The target was a bacterial DUF2442 domain-containing protein.

Target sequence: MWDMNDVCKIECRGAYSYWIQFDDGHCGEVDFSSYLGKGPVFEPLKELGFFKQAIIDGGTIAWPNGADIAPETLYEELEEPVSRVAEEPPEYNAGSGK

Starting nanobody, numbered sequentially rather than by an antibody scheme: QVQLVESGGGSVQAGGSLRLSCAASGNISDILMMGWFRQGPGKEREGVASIRRRSGSTYYTDSVKGRFTISQDNAKNTIYLQMNSLKPEDTAMYFCAGLALWFDSYGRHREEEYWGRGTQVTVSS

This is the structural model for those sequences.
Amino acid sequence: MWDMNDVCKIECRGAYSYWIQFDDGHCGEVDFSSYLGKGPVFEPLKELGFFKQAIIDGGTIAWPNGADIAPETLYEELEEPVSRVAEEPPEYNAGSGK
Amino acid sequence: QVQLVESGGGSVQAGGSLRLSCAASGNISDILMMGWFRQGPGKEREGVASIRRRSGSTYYTDSVKGRFTISQDNAKNTIYLQMNSLKPEDTAMYFCAGLALWFDSYGRHREEEYWGRGTQVTVSS
């Protein structure tokens, strides 16, 4: 339905970092430390031995406990956002936290 | 809930132009991508164009490249499809769609597709 790109290669590059490559050739390093607060499923990633166990599953990076990141989200992190006057380095959630 | 409302459809002669609009309302903060799909008579629904809301990156199906332009106005939560050089084969019901992704309280990804009711585009020769 949607035109989506799949992750085809990953390499661990240090604490909480993986290099990610998509099937269209887009690639770069992604820092996953921000995901450690997204919910309990990401807590084991705090241990680097577990963090290094990621595989490619379902077209994206995934860990043995079922943690994963949607490929669309990773793709957006590798694209430099074109600022629409309001860049987003401090993450604000639509202003309401729902 | 997210609501998507299309407008701008209608009838036009071949070679003409139309501009479709889709306004999104509700809890739209998690919508990552929006786009246009179409279904012609006796055909399966197909993707036409899509746009990533943060980056602005666009995709077009081959049959509309160079003729259609998708754009967005995030201050109005609206996407547009400028359709130029229309052909009879562009005749279809056009649907706005949104793809939402979020993390639940456990941290699992959740995915939802939202669809408008569609707006008819008819191109006569």

All structures and outcomes described here were computed predictions, not laboratory measurements.

## Candidate 1: p.Phe103Asp

The CDR3 substitution p.Phe103Asp was predicted to impair binding. Phe103 had rested against the target's Tyr35, Phe42 and Ile69, whereas the aspartate variant could not be placed reliably on the target. A carboxylate is costly to strip of water and probably suited this hydrophobic patch poorly. The starting nanobody remained the working design.

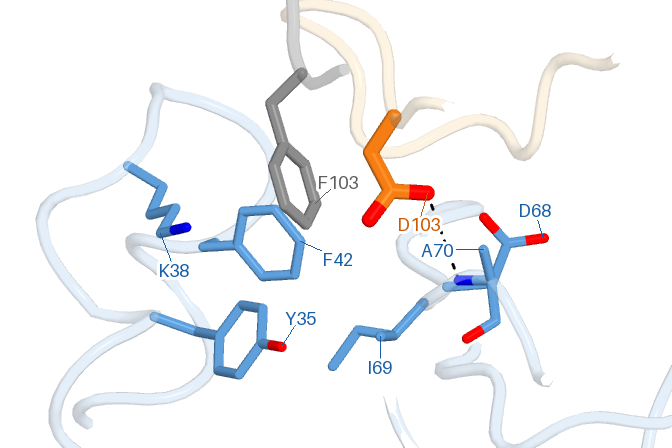
Close-up of p.Phe103Asp, with the old side chain gray, the new one orange and target residues, including Tyr35, Phe42 and Ile69, blue. These views use one predicted model apiece and draw its polar contacts as dashes; the text counts only contacts that most of the models share.

## Candidate 2: p.Phe103Leu

With p.Phe103Leu, predicted affinity rose. Leucine kept the contact with target Tyr35 and exchanged Phe42 and Ile69 for Lys38. A smaller, flexible hydrophobic side chain may have fitted more comfortably, although the contacts alone did not explain the gain. Leu103 entered the working design.

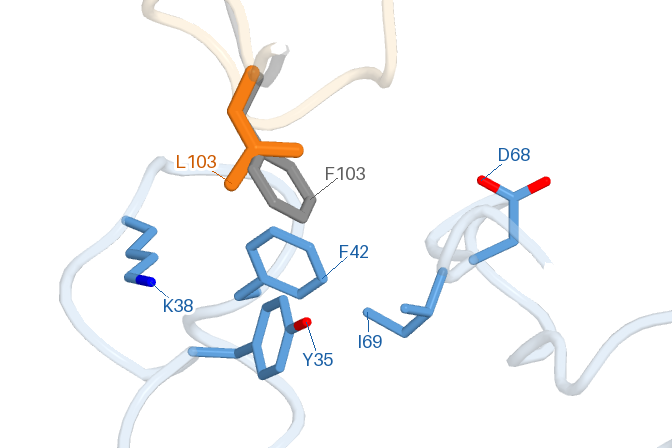
The p.Phe103Leu substitution beside target Tyr35, Lys38, Phe42 and Ile69.

## Candidate 3: p.Glu111Lys

Reversing a CDR3 charge with p.Glu111Lys left predicted affinity about the same. Glu111 had sat near the target's Glu72, another negative charge. Lysine removed that pairing but only grazed Glu72, forming no salt bridge. The working design kept Glu111.

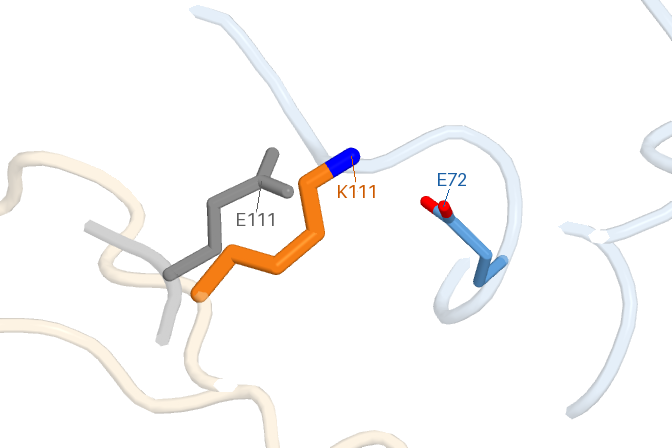
The p.Glu111Lys substitution beside target Glu72.

## Candidate 4: p.Leu32Arg/p.Met33Ile/p.Leu103Arg

Predicted affinity fell with p.Leu32Arg/p.Met33Ile/p.Leu103Arg. In CDR1, Leu32 had lain against target Glu72 and Glu76; arginine left Glu72, hydrogen-bonded to Thr73 and formed a salt bridge with Glu76. Ile33 retained methionine's contact with target Trp2 and added Met4 and Glu72. In CDR3, Arg103 touched target Tyr35 and Phe42 instead of Tyr35 and Lys38.

Elsewhere, binder Arg52 and Arg54 gained salt bridges, while Ser50 lost contact with target Trp2. Placing a charge in the hydrophobic patch may have outweighed the new ion pairs, but no single substitution could be blamed. None was kept.

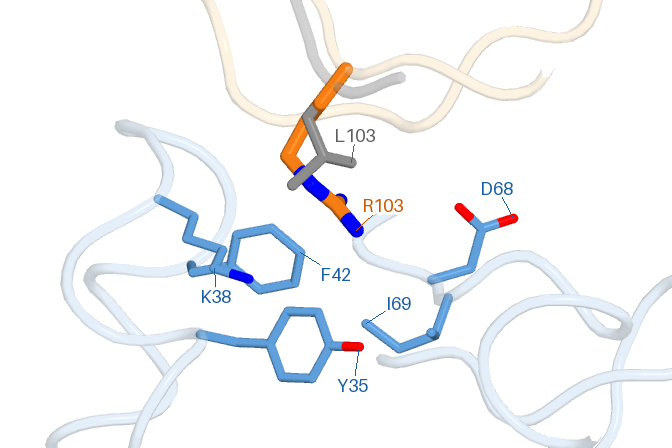
The p.Leu103Arg substitution among target Tyr35, Lys38 and Phe42.

## Candidate 5: p.Arg54Trp/p.Leu101Val/p.His109Asn

The combination p.Arg54Trp/p.Leu101Val/p.His109Asn was predicted to improve binding greatly. In CDR2, Trp54 leaned on target Glu76, as arginine had. In CDR3, Val101 only brushed target Ala70, Glu72 and Thr73, where leucine had pressed against Glu72. His109 had simply touched target Ala70, but asparagine hydrogen-bonded to the backbones of Asp68 and Ala70, bonded to the Asp68 side chain and nestled against Ile69 and Ala70.

Binder Arg52 also gained a hydrogen bond to target Asn5, and binder Ser55 a backbone hydrogen bond to target Glu76. Asparagine's compact amide, which both donates and accepts hydrogen bonds, offered a plausible explanation, though this candidate did not separate the substitutions. All three were carried forward.

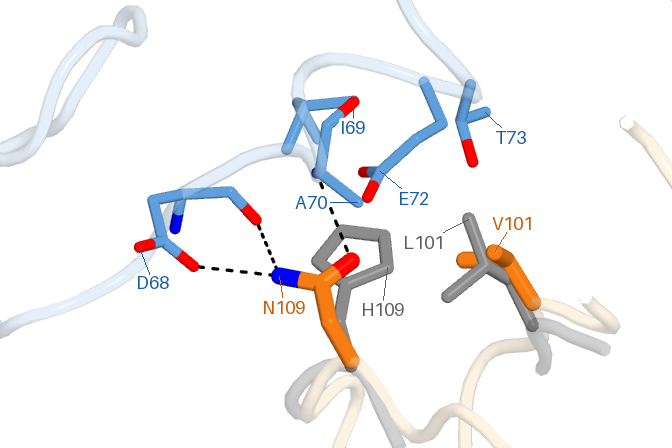
The p.His109Asn and p.Leu101Val substitutions with target Asp68, Ile69, Ala70, Glu72 and Thr73.

## Candidate 6: p.Gly98Val

In CDR3, p.Gly98Val made no appreciable difference to predicted affinity. Valine, like glycine, had only marginal contact with target Trp2, so its bulk apparently added little useful packing. The binder's framework Trp115 lost contact with target Met1. Gly98 stayed.

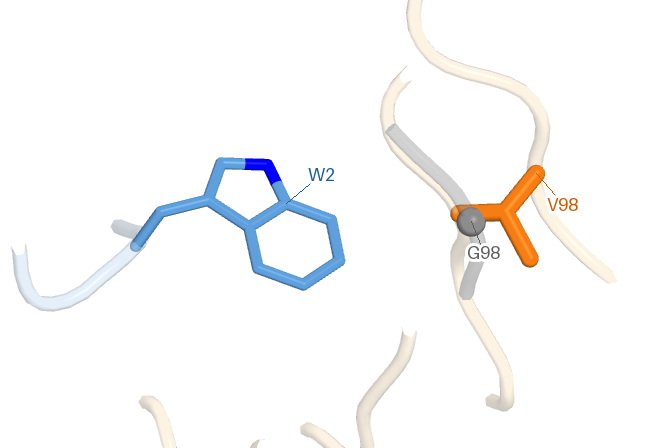
The p.Gly98Val substitution near target Trp2.

## Candidate 7: p.Glu111Lys

When p.Glu111Lys was tried on the current working design, predicted affinity rose. This time lysine replaced the like-charge pairing with a salt bridge to target Glu72. The substitutions adopted since its first test may have altered the loop's surroundings enough to let the charges meet, a reminder that a substitution's value depends on its background. Lys111 joined the working design.

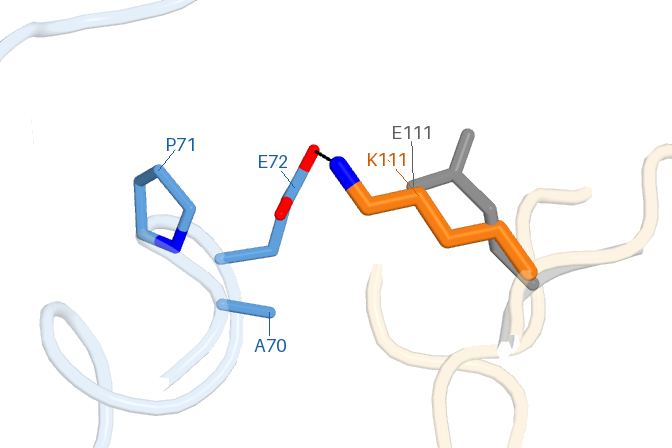
The p.Glu111Lys substitution with target Ala70, Pro71 and Glu72.

## Candidate 8: p.Ser50Tyr

Enlarging a CDR2 residue with p.Ser50Tyr was predicted to impair binding. Tyrosine preserved serine's contact with target Trp2, reached Asp3 and hydrogen-bonded to its backbone. These additions did not account for the loss, though the large ring may have crowded the site. Ser50 was retained.

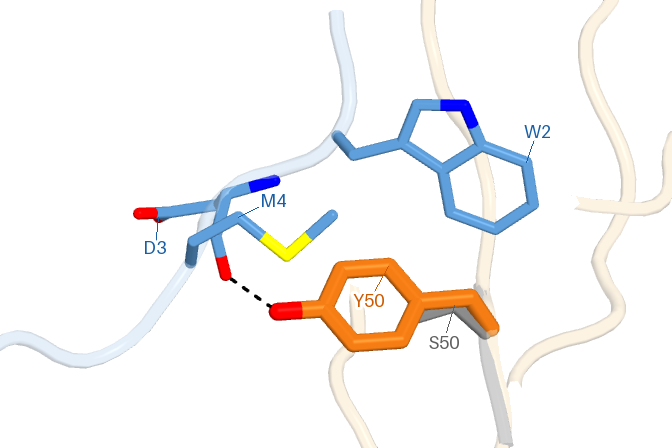
The p.Ser50Tyr substitution beside target Trp2, Asp3 and Met4.

## Candidate 9: p.Arg110Gln

Predicted affinity held steady with p.Arg110Gln. Neither side chain at this CDR3 position made lasting contact with the target, which probably explained why losing the charge mattered little. Binder Ser57 gained packing and a hydrogen bond with target Tyr75, without evident benefit. The substitution was not adopted.

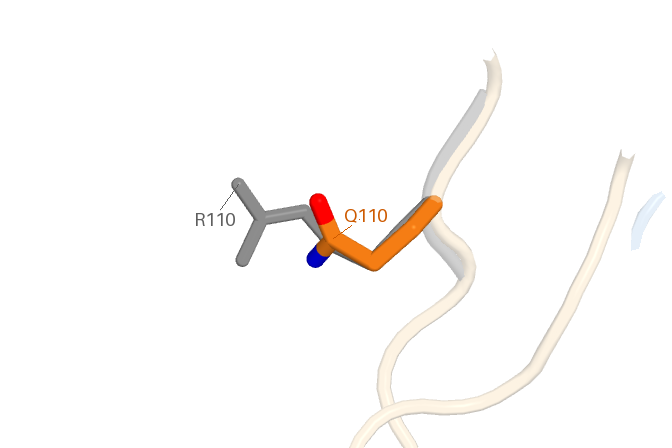
The p.Arg110Gln substitution, with no target residue near enough to draw.

## Candidate 10: p.Asn109Phe

With p.Asn109Phe, predicted affinity fell. The ring spread across target Tyr35, Asp68, Ile69, Ala70 and Thr73, but asparagine's hydrogen bonds to Asp68 and Ala70 disappeared. This single substitution suggested that matching the polar groups of this target loop counted for more than covering extra surface. Asn109 stayed.

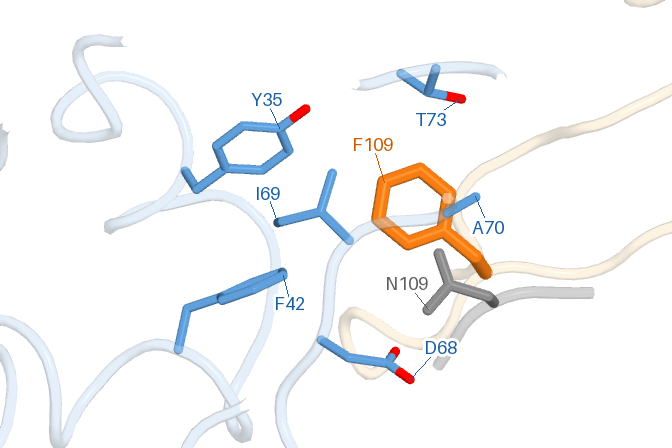
The p.Asn109Phe substitution among target Tyr35, Asp68, Ile69, Ala70 and Thr73.

## Candidate 11: p.Leu32Arg/p.Trp54Arg/p.Asn109Ser

Together, p.Leu32Arg/p.Trp54Arg/p.Asn109Ser were predicted to impair binding severely. Both arginines formed salt bridges with target Glu76, but position 32 gave up its packing against Glu72 and Thr73. The shorter Ser109 still touched target Ala70 and bonded to its backbone, yet lost Asp68 and Ile69.

Binder Arg52 also lost its hydrogen bond to target Asn5, and binder Ser55 switched from target Glu76 to Glu79. Extra salt bridges apparently could not repay these losses, although each substitution's share was unknown. The working design was unchanged.

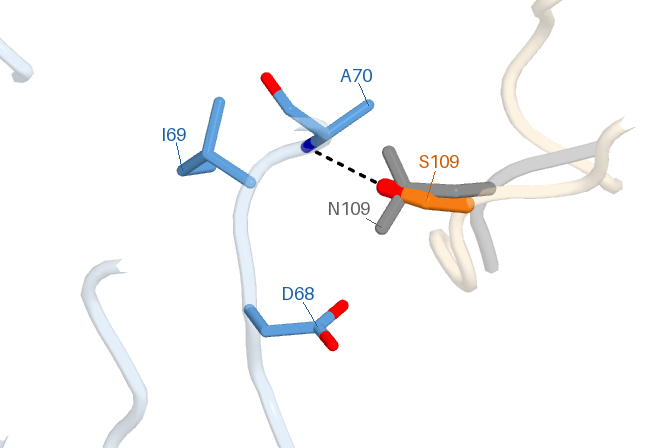
The p.Asn109Ser substitution beside target Asp68, Ile69 and Ala70.

## Candidate 12: p.Ser57Phe/p.Val101Gln/p.Glu113Gly

Predicted affinity fell sharply with p.Ser57Phe/p.Val101Gln/p.Glu113Gly. Beforehand, Ser57 in CDR2 had skimmed target Tyr75, Val101 had made only light contacts, and Glu113 in CDR3 had hydrogen-bonded to target Trp2. The variant yielded no dependable binding arrangement, so its contacts could not be read. Glycine's lack of a side chain to bond with Trp2 was one possible cause, and added bulk at the other positions another. All three were discarded.

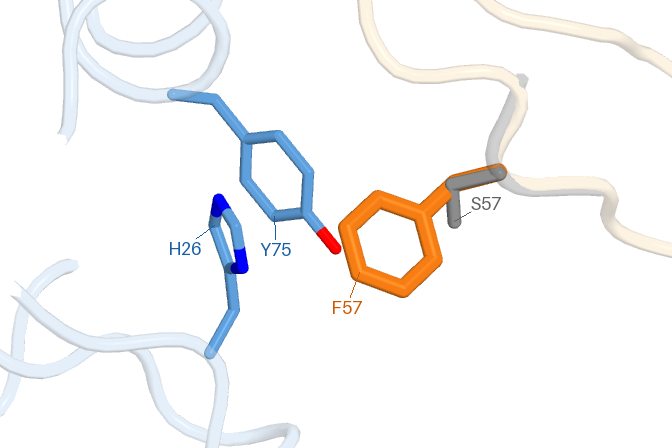
The p.Ser57Phe substitution, laid onto the earlier design's pose, with target His26 and Tyr75.

## Candidate 13: p.Gly107Gln

The CDR3 substitution p.Gly107Gln was predicted to impair binding greatly. Glycine had lightly touched target Lys38, Gly39, Val41 and Phe42, and glutamine pressed more firmly on the last three. However, neighbouring binder Tyr106 lost its packing against target Pro40 and Val41, along with its backbone-to-backbone hydrogen bond to Val41. Glycine's small size or backbone freedom probably allowed the loop to sit close. Gly107 was kept.

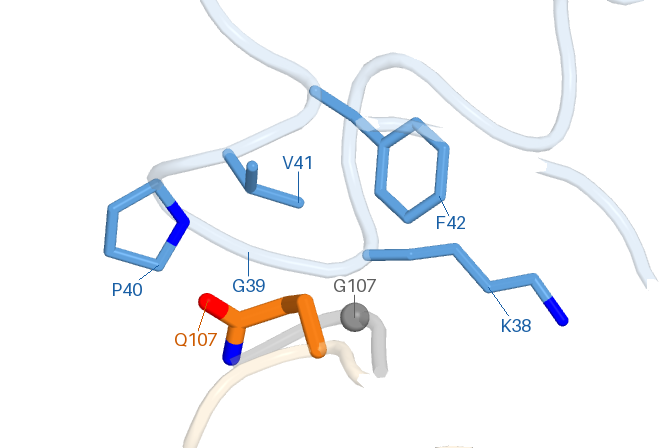
The p.Gly107Gln substitution alongside target Gly39, Pro40, Val41 and Phe42.

## Candidate 14: p.Leu103Phe

On restoring the original residue with p.Leu103Phe, predicted affinity fell. Phenylalanine kept leucine's contacts with target Tyr35 and Lys38 and added Phe42 and Ile69. The result agreed with the earlier comparison of these residues, and again broader contact was a poor guide to the outcome. Leu103 remained.

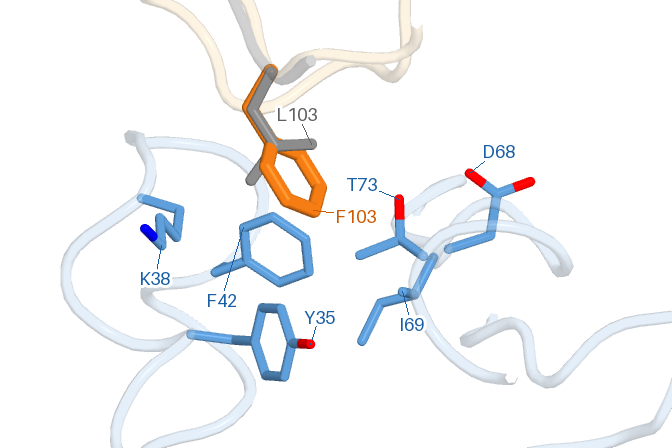
The p.Leu103Phe substitution among target Tyr35, Lys38, Phe42 and Ile69.

## Candidate 15: p.Leu32Lys

Adding a CDR1 charge through p.Leu32Lys was predicted to impair binding. Lysine still touched target Thr73 but traded packing against Glu72 for a salt bridge with Glu76. Binder Ser55 lost its hydrogen bonds to Glu76 and bonded to target Glu79 instead. The new charge may have competed for a glutamate that was already well engaged. Leu32 was retained.

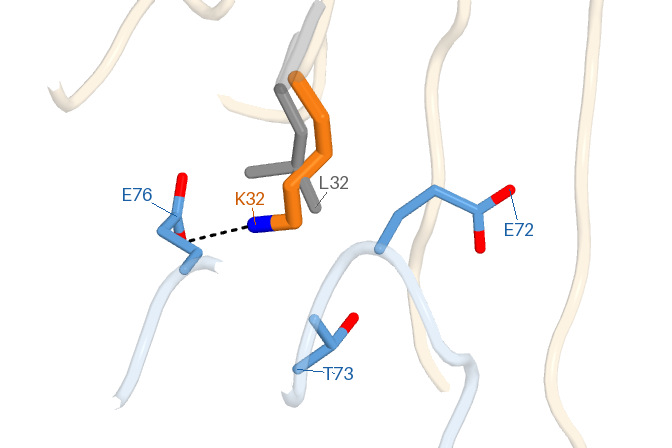
The p.Leu32Lys substitution with target Glu72, Thr73 and Glu76.

## Candidate 16: p.Arg52His

Predicted affinity fell with p.Arg52His in CDR2. Histidine maintained the contacts with target Tyr75 and Glu76 and added Met4, but lacked arginine's hydrogen bond to Asn5. Binder Asn109 also lost contact with target Ile69. Arginine's length probably let it pack along one part of the target while bonding to another, and it stayed in the working design.

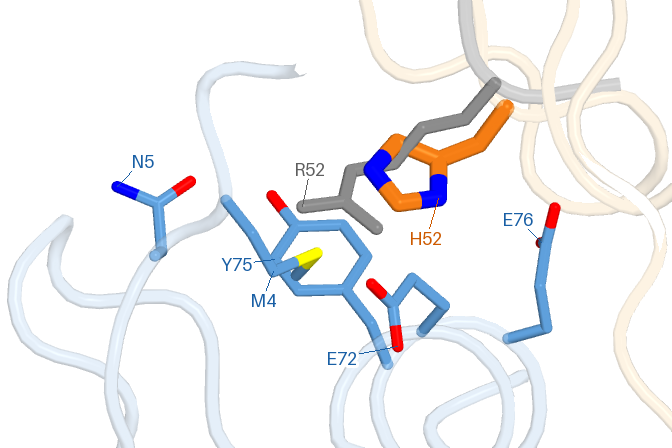
The p.Arg52His substitution among target Met4, Asn5, Tyr75 and Glu76.

## Candidate 17: p.Arg53Tyr

At the adjacent position, p.Arg53Tyr was predicted to impair binding. Both side chains scarcely reached target Glu76. Binder Trp54 gained a backbone hydrogen bond to that glutamate, and binder Ser55 touched target Glu79, so the contacts left the decline unexplained. Arg53 was kept.

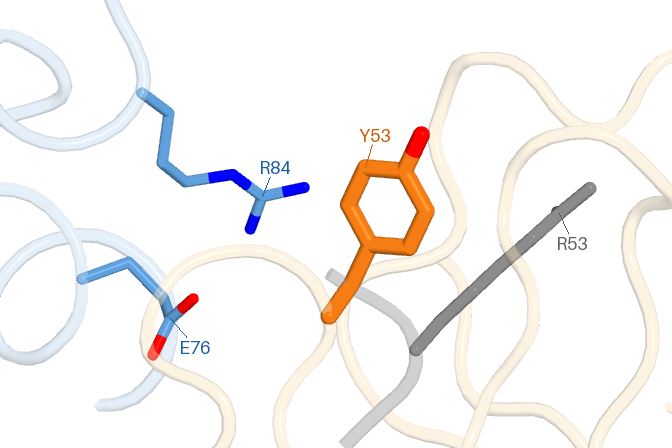
The p.Arg53Tyr substitution near target Glu76 and Arg84.

## The resulting design

The best design carried p.Arg54Trp/p.Leu101Val/p.Phe103Leu/p.His109Asn/p.Glu111Lys. Its interface was modelled with confidence, and its predicted affinity was far above that of the starting nanobody.

Final sequence: QVQLVESGGGSVQAGGSLRLSCAASGNISDILMMGWFRQGPGKEREGVASIRRWSGSTYYTDSVKGRFTISQDNAKNTIYLQMNSLKPEDTAMYFCAGLAVWLDSYGRNRKEEYWGRGTQVTVSS

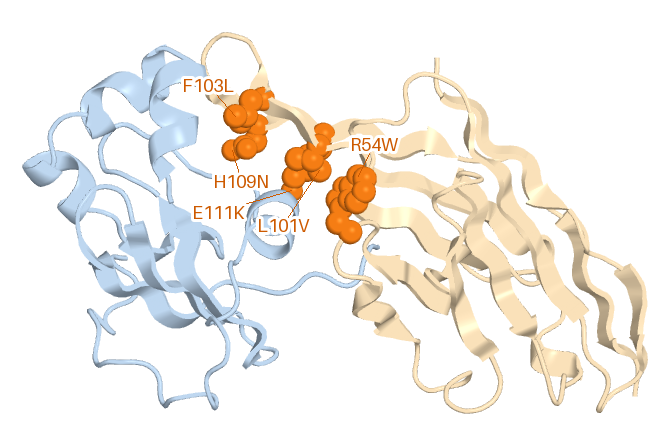
The whole final complex, with the target pale blue, the binder pale orange and side chains that differ from the start as orange spheres.

In the binder's CDR3, the predictions favored leucine at 103 against target Tyr35 and Lys38, an asparagine amide at 109 bonding to target Asp68 and Ala70, and lysine at 111 when it could reach target Glu72. They favored glycine at 107, beside the Tyr106 that held target Pro40 and Val41.

In the other loops, they preferred uncharged Leu32 against target Glu72 and Thr73, small Ser50 beside target Trp2, long Arg52 reaching target Asn5, and arginine over tyrosine at 53. Binder Met33, Phe37, Ala97, Leu99 and Glu113 also surrounded Trp2, while Trp54 and Ser55 engaged target Glu76, though their individual contributions, like that of Val101, were never isolated.

The predictions argued against charge at binder positions 32 and 103, aromatic rings at 50, 103 and 109, and added bulk at 107. Above all, they favored preserving the hydrogen bonds to target Asn5, Val41, Asp68, Ala70 and Glu76 over exchanging them for extra packing or salt bridges.